# Antibody replacements against a bacterial DUF1330 domain-containing protein

The target is a bacterial DUF1330 domain-containing protein: MSDPTMYLIVNSTMIPGKMEQMQNYASQVTPLLLKGGGEMIARYGVVEQMNGEGGPKAIAVMKFPSGQAIKEALSTDEFKALSVLRDEAFSRVDQMICSAL

The starting antibody Fv, with its heavy (H:) and light (L:) chains each numbered sequentially: VH: EVQLVESGGGLVQPGGSLRLSCAASGFTFRIYAMTWVRQAPGKGLEWVSVINFLGSTKYADSVKGRFTISRHNSKNTLFLQMNSLRAEDTAVYYCARTTDYESLGVWGQGTTVTVSS VL: DIQMTQSPSSLSASVGDRVTITCRASQSVRFFLNWYQQKPGKAPKLLIFAASNLHTGAPSRFSGSGSGTDFTLTISSLQPEDFATYYCQQTFSDPPYTFGQGTKLEIK

Structure prediction before any mutation:
């Protein structure tokens, strides 16, 4: 039996005015995560935060064959190098390994 | 308006050298990977080289050791230094901006290199 | 290197025809397959990326399908301006990101 399916959930907030940088980062990181075994399940833009404070402006959900696959994908030198571009585009990015409940 | 303009092509003898330039405008050059593609007369497209946003490079085997891709980010310029030129290097050379899934979404109009005695 | 083979090498078709062009990879490239259009004397233009995604500004009559080793570019209703050579390109492997040899489409 293999490890259970896990999900990488990414909450993000783009820096105002950085659409080009955000699009460029997404265009580079997405193929990298797909080649690492990921499958894009969903992407959402947050239209309105109904309660609470400091919530994300965008949410992405990717399915991976295991939590180890997620850890490996986020540990590559190529992924780590993209943090330079990520930090120019986003004021906040939270990356979480999640299981289905 | 996103634009790429190649220059530096010309006639050169076998064994000679030539440096191609690609002037970029309308986008934040330093954050994109950039690619050279060539097309010999009457032939198809051939991938030549790429340089990523950190300056890391890769080359086709046919040019490895003879061609050097480089970039000058503050001047929005991509370069291809071509040494030890051969007749089979005769082609139109295009620069292109790499985008989604390593596709080439923006192209220049090309510059012609002719290697002939 | 992954070899990309296009079929046919050339074809002629009439305005309004449904046209298909195929591209075969020597090994799986999953969906990392792009399509380009090149008109005589012009630089190529990106049409389709990642097998099936229409590039911004490309006409909706163009579509891509396939995965693994076999891919198809389809023009649903051929227009006079579609006279061009079409290239596929894989980007799955480490570079080089190899192109197919091209398919020349002539309008009758």
């Amino acid at each position: 039996m293999s490890d259970p399916t896990m999900y990488l959930i990414v909450n993000s907030t783009m820096i105002p005015g950085k659409m080009e940088q955000m699009q460029n980062y997404a265009s580079q990181v997405t193929p990298l995560l797909l080649k690492g075994g990921g499958e894009m399940i969903a992407r959402y833009g947050v239209v309105e935060q109904m309660n609470g404070e400091g919530g994300p402006k965008a949410i992405a959900v990717m399915k991976f064959p295991s939590g180890q696959a997620i850890k490996e994908a986020l540990s590559t030198d190529e992924f780590k190098a993209l943090s330079v571009l990520r930090d120019e585009a986003f004021s906040r990015v939270d990356q979480m390994i999640c299981s289905a409940l | 308006e996103v634009q790429l303009v190649e220059s530096g092509g010309g006639l050169v003898q076998p064994g000679g050298s030539l440096r191609l330039s690609c002037a970029a405008s309308g986008f934040t050059f330093r954050i994109y990977a950039m690619t050279w593609v060539r097309q010999a007369p009457g032939k198809g497209l051939e991938w030549v080289s790429v340089i990523n946003f950190l300056g890391s490079t890769k080359y086709a085997d046919s040019v490895k050791g003879r061609f050097t891709i480089s970039r000058h980010n503050s001047k929005n310029t991509l370069f291809l230094q071509m040494n030890s030129l051969r007749a089979e290097d005769t082609a139109v050379y295009y620069c292109a901006r790499t985008t989604d899934y390593e596709s080439l979404g923006v192209w220049g109009q090309g510059t012609t290199v002719t290697v002939s005695s | 290197d992954i070899q990309m083979t296009q079929s046919p090498s050339s074809l002629s078709a009439s305005v309004g025809d449904r046209v298909t062009i195929t591209c075969r990879a020597s090994q799986s490239v999953r969906f990392f397959l792009n399509w380009y259009q090149q008109k005589p004397g012009k630089a190529p233009k990106l049409l389709i990326f990642a097998a099936s995604n229409l590039h911004t500004g490309a006409p909706s009559r163009f579509s891509g399908s396939g995965s693994g080793t076999d891919f198809t570019l389809t023009i649903s209703s051929l227009q006079p301006e579609d006279f061009a050579t079409y290239y596929c390109q894989q980007t799955f492997s480490d570079p080089p990101y190899t192109f197919g040899q091209g398919t020349k489409l002539e309008i009758k």

Every structure and binding outcome here is a prediction drawn from a computed model of the interface, not a measurement.

## Trial 1: H:T99Q

The starting design is the first reference. Its H:T99, in CDR-H3, only grazes target S27. What does the replacement H:T99Q do?

Prediction: The modelled interaction gets weaker, so the reference is unchanged. Despite its longer reach, glutamine finds no lasting contact with the target. The faint contact that is lost does little to explain the decline.

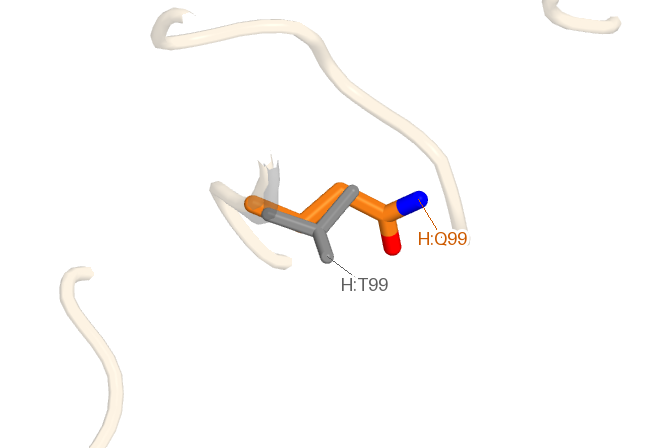
H:T99Q is shown with the old side chain gray and the new one orange; target residues, blue in these close-ups, are too distant to appear here. Only one of the repeated predictions is pictured each time, with dashes for its possible hydrogen bonds; the discussion ignores those that don't recur across predictions.

## Trial 2: H:Y101A

H:Y101, in CDR-H3, lies against target P31 and L34. How does the design fare with H:Y101A?

Prediction: Computed binding goes down sharply, and tyrosine stays. The variant cannot be placed on the target with confidence. Proline and leucine offer a nonpolar surface, and the lone methyl group of alanine is probably too short to cover it.

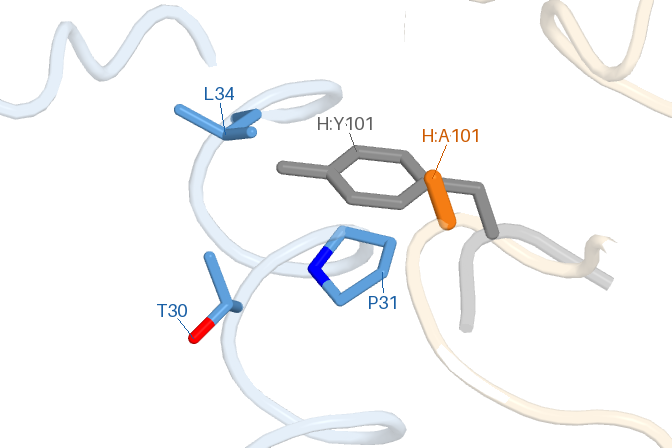
H:Y101A is shown with target T30, P31 and L34.

## Trial 3: H:E102Q

H:E102, in CDR-H3, forms a salt bridge with target K35. What follows from H:E102Q, which substitutes a neutral amide?

Prediction: The variant ranks far lower and is set aside. Its position on the target is uncertain. Because glutamine is close to glutamate in size and shape, the likely cause is the loss of negative charge near the target lysine.

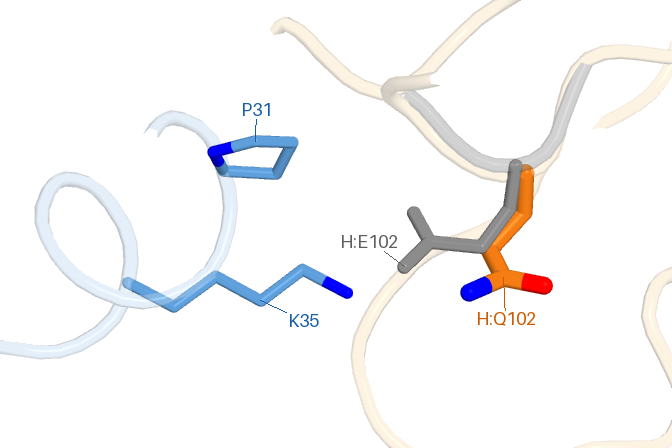
H:E102Q is laid onto the reference pose beside target P31 and K35.

## Trial 4: L:R30F

In CDR-L1, L:R30 makes a hydrogen bond to the backbone of target L34. How does L:R30F compare with the reference?

Prediction: Predicted binding is much weaker, so arginine is retained. No reliable bound arrangement emerges. A phenyl ring cannot donate a hydrogen bond to a backbone carbonyl, and its rigid bulk may also fit poorly where flexible arginine lay.

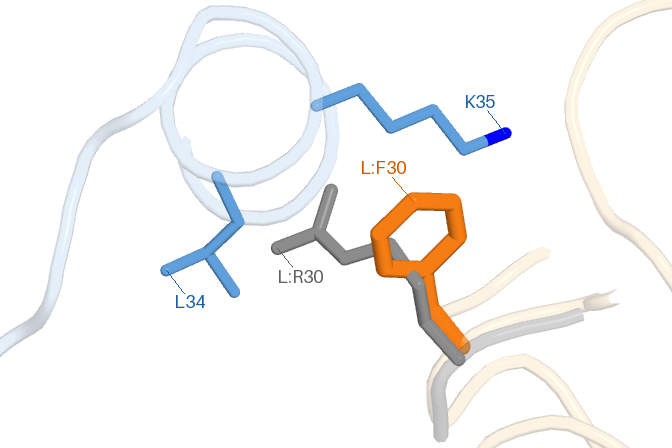
L:R30F is overlaid on the reference pose with target L34 and K35.

## Trial 5: L:F32L

L:F32, also in CDR-L1, rests against target P31 and K35. What happens with L:F32L, which exchanges one hydrophobic side chain for another?

Prediction: The modelled interaction gets far weaker, and the replacement is dropped. The model cannot settle on how this variant sits. Hydrophobicity alone seems insufficient: a broad, flat ring may cover the proline and the lysine's hydrocarbon stem in a way that branched leucine cannot.

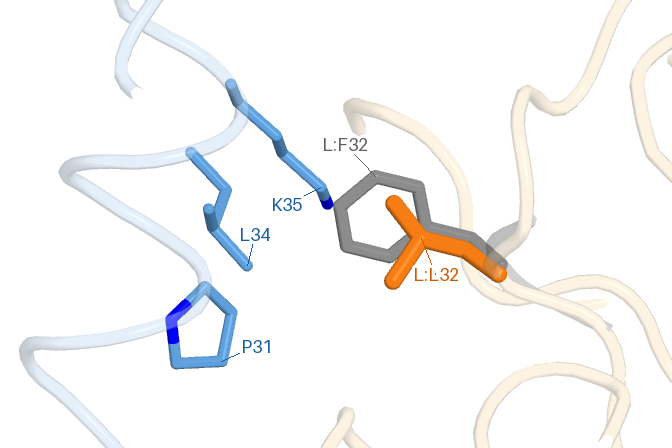
L:F32L is placed on the reference pose near target P31, L34 and K35.

## Trial 6: H:I31W

H:I31, in CDR-H1, nestles among target Q21, N24 and L85, while its backbone hydrogen-bonds to target N24 and Q28. What is the effect of H:I31W?

Prediction: Computed binding goes down steeply, leaving isoleucine in place. There is no dependable structure from which to read new contacts. Tryptophan is probably too large for this space and may push the loop's backbone away from its hydrogen-bond partners.

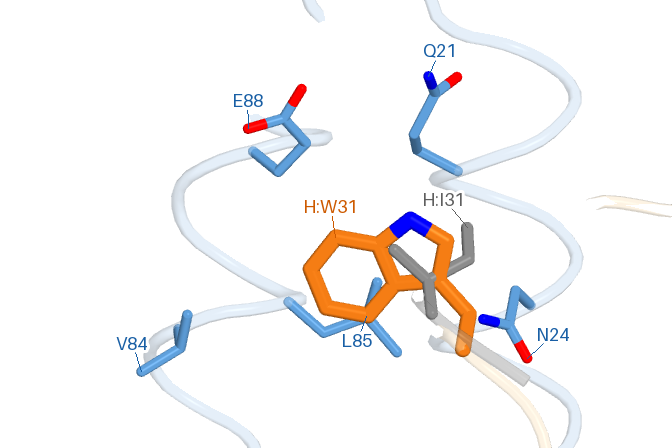
H:I31W appears among target Q21, N24, V84, L85 and E88.

## Trial 7: L:T91G

L:T91, in CDR-L3, uses its backbone to hydrogen-bond with target K35. Where does L:T91G rank?

Prediction: It ranks far below the reference and is discarded. The bound geometry is uncertain. Glycine still has the backbone atoms needed for the bond, so that contact alone does not explain the result. Removing the side chain may loosen the loop that holds those atoms in position.

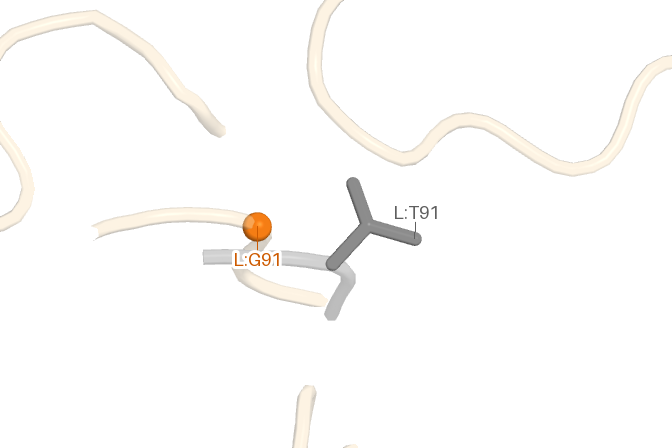
L:T91G is shown with no target residue near enough to draw.

## Trial 8: H:T28D

H:T28, in CDR-H1, hydrogen-bonds to target E20 through both its backbone and its side chain. How does H:T28D affect the design?

Prediction: Predicted binding is far weaker, and threonine remains. The variant has no trustworthy placement. Aspartate removes a hydroxyl donor and brings a negative charge next to the target glutamate, probably turning an attraction into a repulsion.

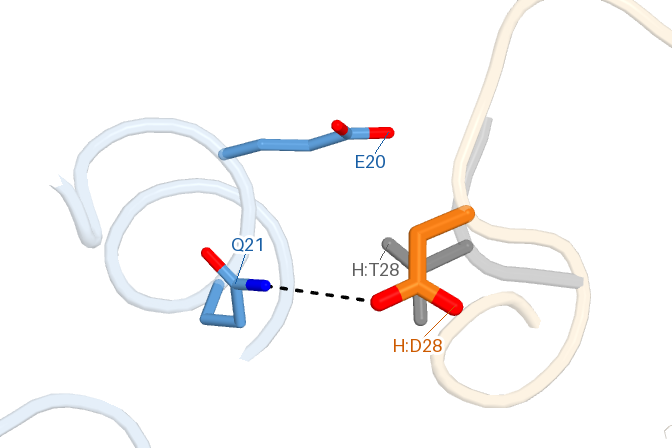
H:T28D is shown beside target E20 and Q21.

## Trial 9: H:I31N

H:I31 still touches target Q21, N24 and L85, with backbone hydrogen bonds to target N24 and Q28. What does the polar replacement H:I31N do in CDR-H1?

Prediction: The modelled interaction gets much weaker, so the starting design remains the reference. No convincing complex is obtained. Asparagine is fairly close to isoleucine in size but lacks its nonpolar surface. Taken with the tryptophan result, this suggests that the site needs both hydrophobic character and moderate size.

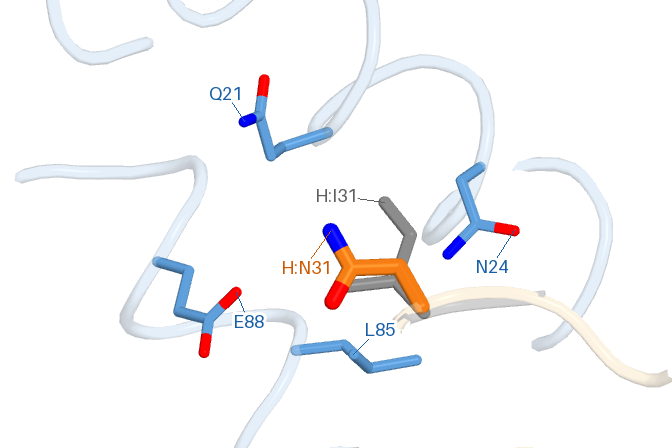
H:I31N is laid onto the reference pose with target Q21, N24, L85 and E88.

## Trial 10: H:D100G

H:D100, in CDR-H3, makes only glancing contact with target S27. What happens when H:D100G removes its side chain?

Prediction: Computed binding goes up, and this variant becomes the reference. Glycine touches target S27 just as lightly, so the contacts do not explain the gain. It may let the loop bend more comfortably, or avoid the cost of stripping water from a charge that has no partner on the target.

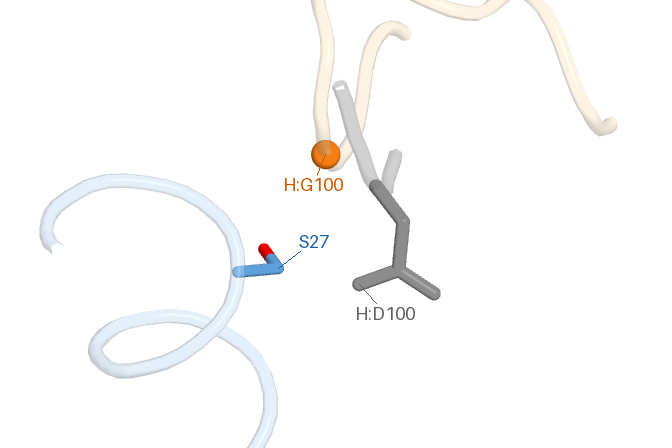
H:D100G is shown next to target S27.

## Trial 11: H:A33V

In the reference, which now carries H:D100G, H:A33 of CDR-H1 has no consistent contact with the target. What comes of H:A33V?

Prediction: The variant ranks higher, and H:A33V joins H:D100G in the reference. Valine just reaches target Q28. Its two extra carbons may fill a small gap or steady the loop, although so light a contact is at best a partial explanation.

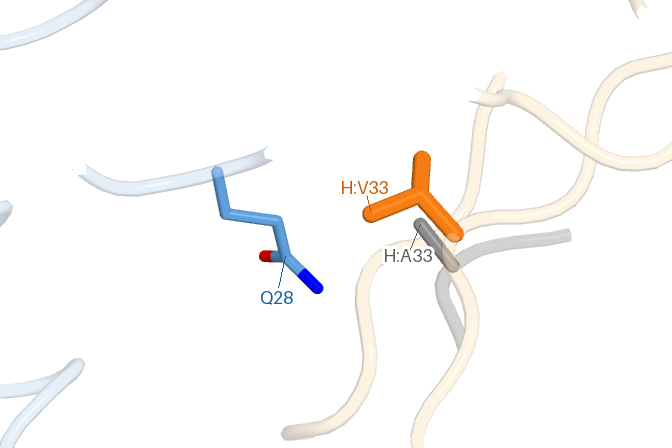
H:A33V is shown with target Q28.

## Trial 12: H:F53W

In the current reference, H:F53 of CDR-H2 sits against target Q28, A81, L82 and L85. How does H:F53W fare?

Prediction: Predicted binding is stronger, and H:F53W is carried forward with H:A33V and H:D100G. Tryptophan keeps the same packing partners and adds a hydrogen bond to the backbone of target A81. Elsewhere, the backbone of H:I31 loses its bond to target Q28. The larger ring and its NH donor appear to outweigh that loss.

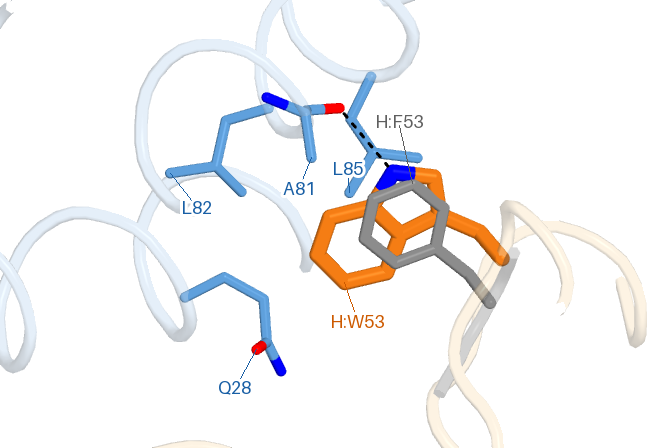
H:F53W appears with target Q28, A81, L82 and L85.

## Trial 13: H:Y101V

H:Y101 of CDR-H3 continues to cover target P31 and L34 in the updated reference. What is the result of H:Y101V?

Prediction: Computed binding goes down a long way, and tyrosine is kept. Where the variant would sit is unclear. Valine is nonpolar but, like alanine, short, which suggests that a side chain here needs more reach to meet the target surface.

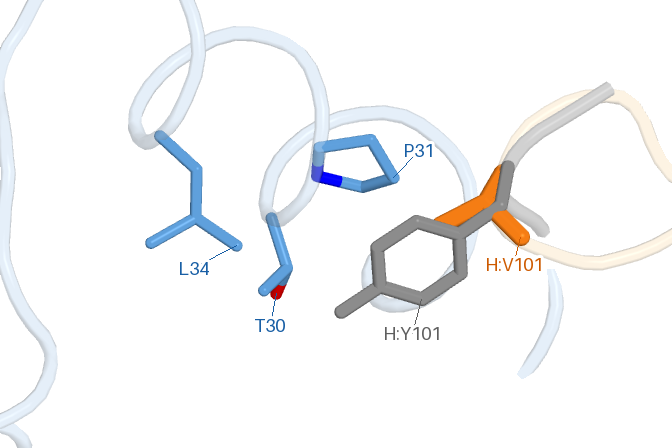
H:Y101V is superimposed on the reference pose with target T30, P31 and L34.

## Trial 14: H:F27N

H:F27, in CDR-H1, only brushes target E20. How does the model respond to H:F27N?

Prediction: The modelled interaction gets weaker, so the reference stands. Asparagine makes no persistent target contact. Its neighbour H:T28 now presses against target E20 but loses its backbone hydrogen bond to that residue. The phenylalanine may therefore act indirectly, supporting the loop shape that aligns H:T28.

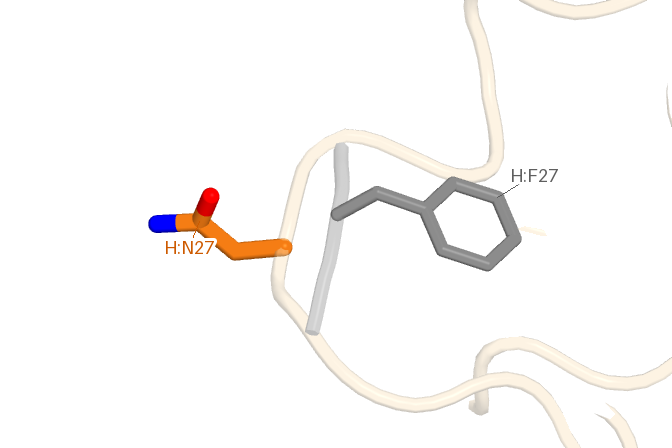
H:F27N is shown with the reference binder laid onto the variant's pose and no target residue close enough to draw.

## Trial 15: H:R30E

H:R30, in CDR-H1, pairs with target E88 in a salt bridge. What does H:R30E do to the ranking?

Prediction: The design ranks far lower, and the replacement is not adopted. The model gives no dependable arrangement of the complex. Reversing the charge removes the salt bridge and would set two carboxylates face to face, making repulsion a likely cause.

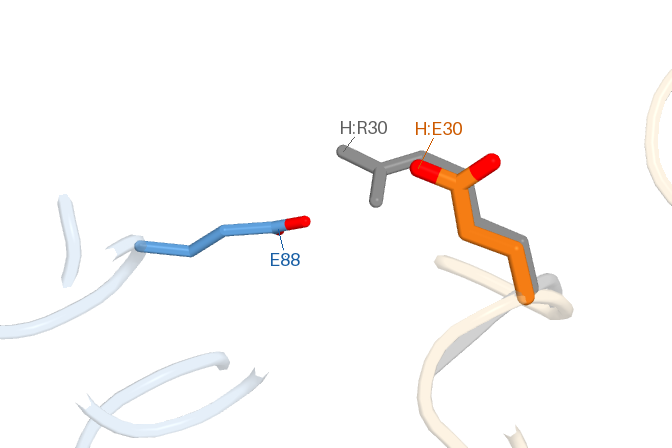
H:R30E is laid onto the reference pose beside target E88.

## Trial 16: H:R30H

The reference retains the salt bridge from H:R30 to target E88. How does H:R30H compare at this CDR-H1 position?

Prediction: Predicted binding is about the same, and the reference keeps arginine. Histidine hydrogen-bonds to target E88 and lies against it, while H:I31 gains contact with target E20. These interactions seem to make up for the salt bridge. Since histidine is mostly uncharged at neutral pH, a full positive charge may be unnecessary here.

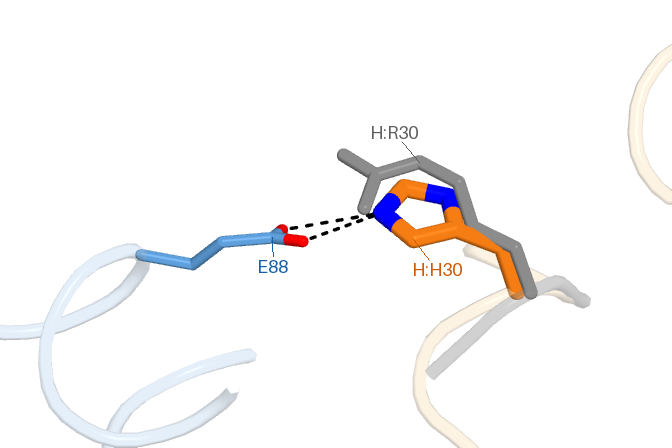
H:R30H is shown with target E88.

## Trial 17: H:Y101M

The ring of H:Y101, in CDR-H3, contacts target P31 and L34. What happens with H:Y101M?

Prediction: Computed binding holds roughly level, so the reference does not change. Methionine covers the same target residues. Next door, H:E102 gains packing against target P31 and a salt bridge with target K35, a bond seen in the starting design but absent from the current reference. Set beside alanine and valine, methionine suggests that length and nonpolar surface matter more here than an aromatic ring.

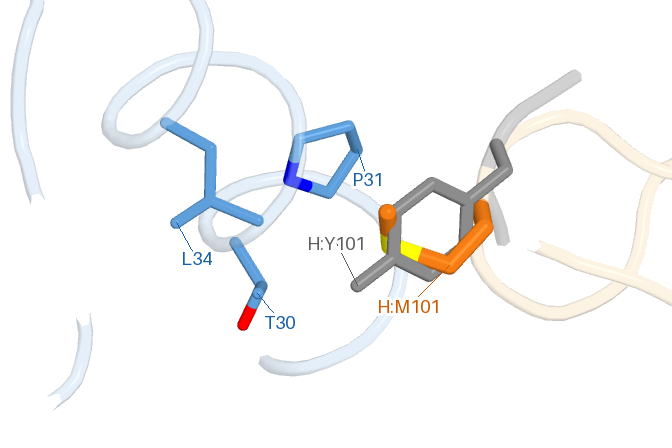
H:Y101M appears alongside target T30, P31 and L34.

## Trial 18: H:Y32S

H:Y32, in CDR-H1, hydrogen-bonds to target E20 and leans on target E20 and N24. What is the effect of H:Y32S, which also offers a hydroxyl group?

Prediction: The modelled interaction gets far weaker, and tyrosine stays. Serine keeps no stable contact with the target. The ring probably does two jobs, providing a packing surface and holding the hydroxyl far enough out to reach the glutamate.

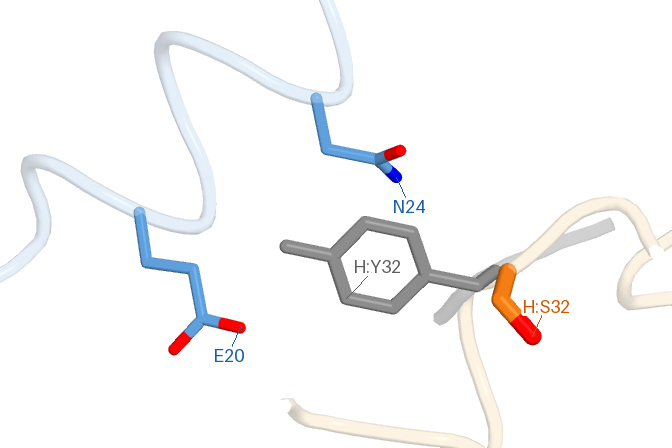
H:Y32S is shown with target E20 and N24.

## The final design

The best design overall is the reference established in trial 12. It carries H:A33V/H:F53W/H:D100G with an unchanged light chain, and its predicted binding is far stronger than that of the starting design. Its interface is modelled with confidence.

Final sequence: VH: EVQLVESGGGLVQPGGSLRLSCAASGFTFRIYVMTWVRQAPGKGLEWVSVINWLGSTKYADSVKGRFTISRHNSKNTLFLQMNSLRAEDTAVYYCARTTGYESLGVWGQGTTVTVSS VL: DIQMTQSPSSLSASVGDRVTITCRASQSVRFFLNWYQQKPGKAPKLLIFAASNLHTGAPSRFSGSGSGTDFTLTISSLQPEDFATYYCQQTFSDPPYTFGQGTKLEIK

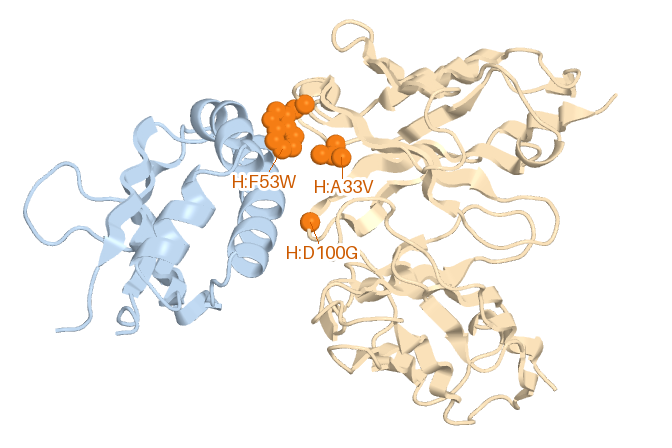
The whole final complex is shown with the target pale blue, the binder pale orange and the side chains changed by H:A33V/H:F53W/H:D100G as orange spheres.

## What this target wants from a binder

The predictions favor well-fitted nonpolar side chains along the target's helices. Near target L85, that means a medium-sized hydrophobic residue, H:I31, and a large ring, H:W53, which also covers target Q28, A81 and L82 and bonds to the backbone of A81. Around target P31, L34 and K35, it means aromatic L:F32 and a long side chain at H:101, either tyrosine or methionine.

They also favor complementary partners for the target's polar groups. Target E20 takes hydrogen bonds from H:T28 and H:Y32, and target E88 accepts arginine or histidine at H:30. L:R30 supplies a donor for the backbone of target L34. Target K35 is met by the backbones of L:T91 and L:F92. Nearby, glutamate is preferred to glutamine at H:102 in the starting design, although its salt bridge is absent from the final model.

Positions with little direct contact matter too, perhaps through loop shape: the predictions prefer H:F27, H:V33, H:T99 and H:G100 to the alternatives tried. They argue against placing acidic residues opposite target E20 or E88, using short side chains at H:32 or H:101, putting a bulky or polar residue at H:31, and giving up the donor at L:30, the ring at L:32 or the side chain at L:91.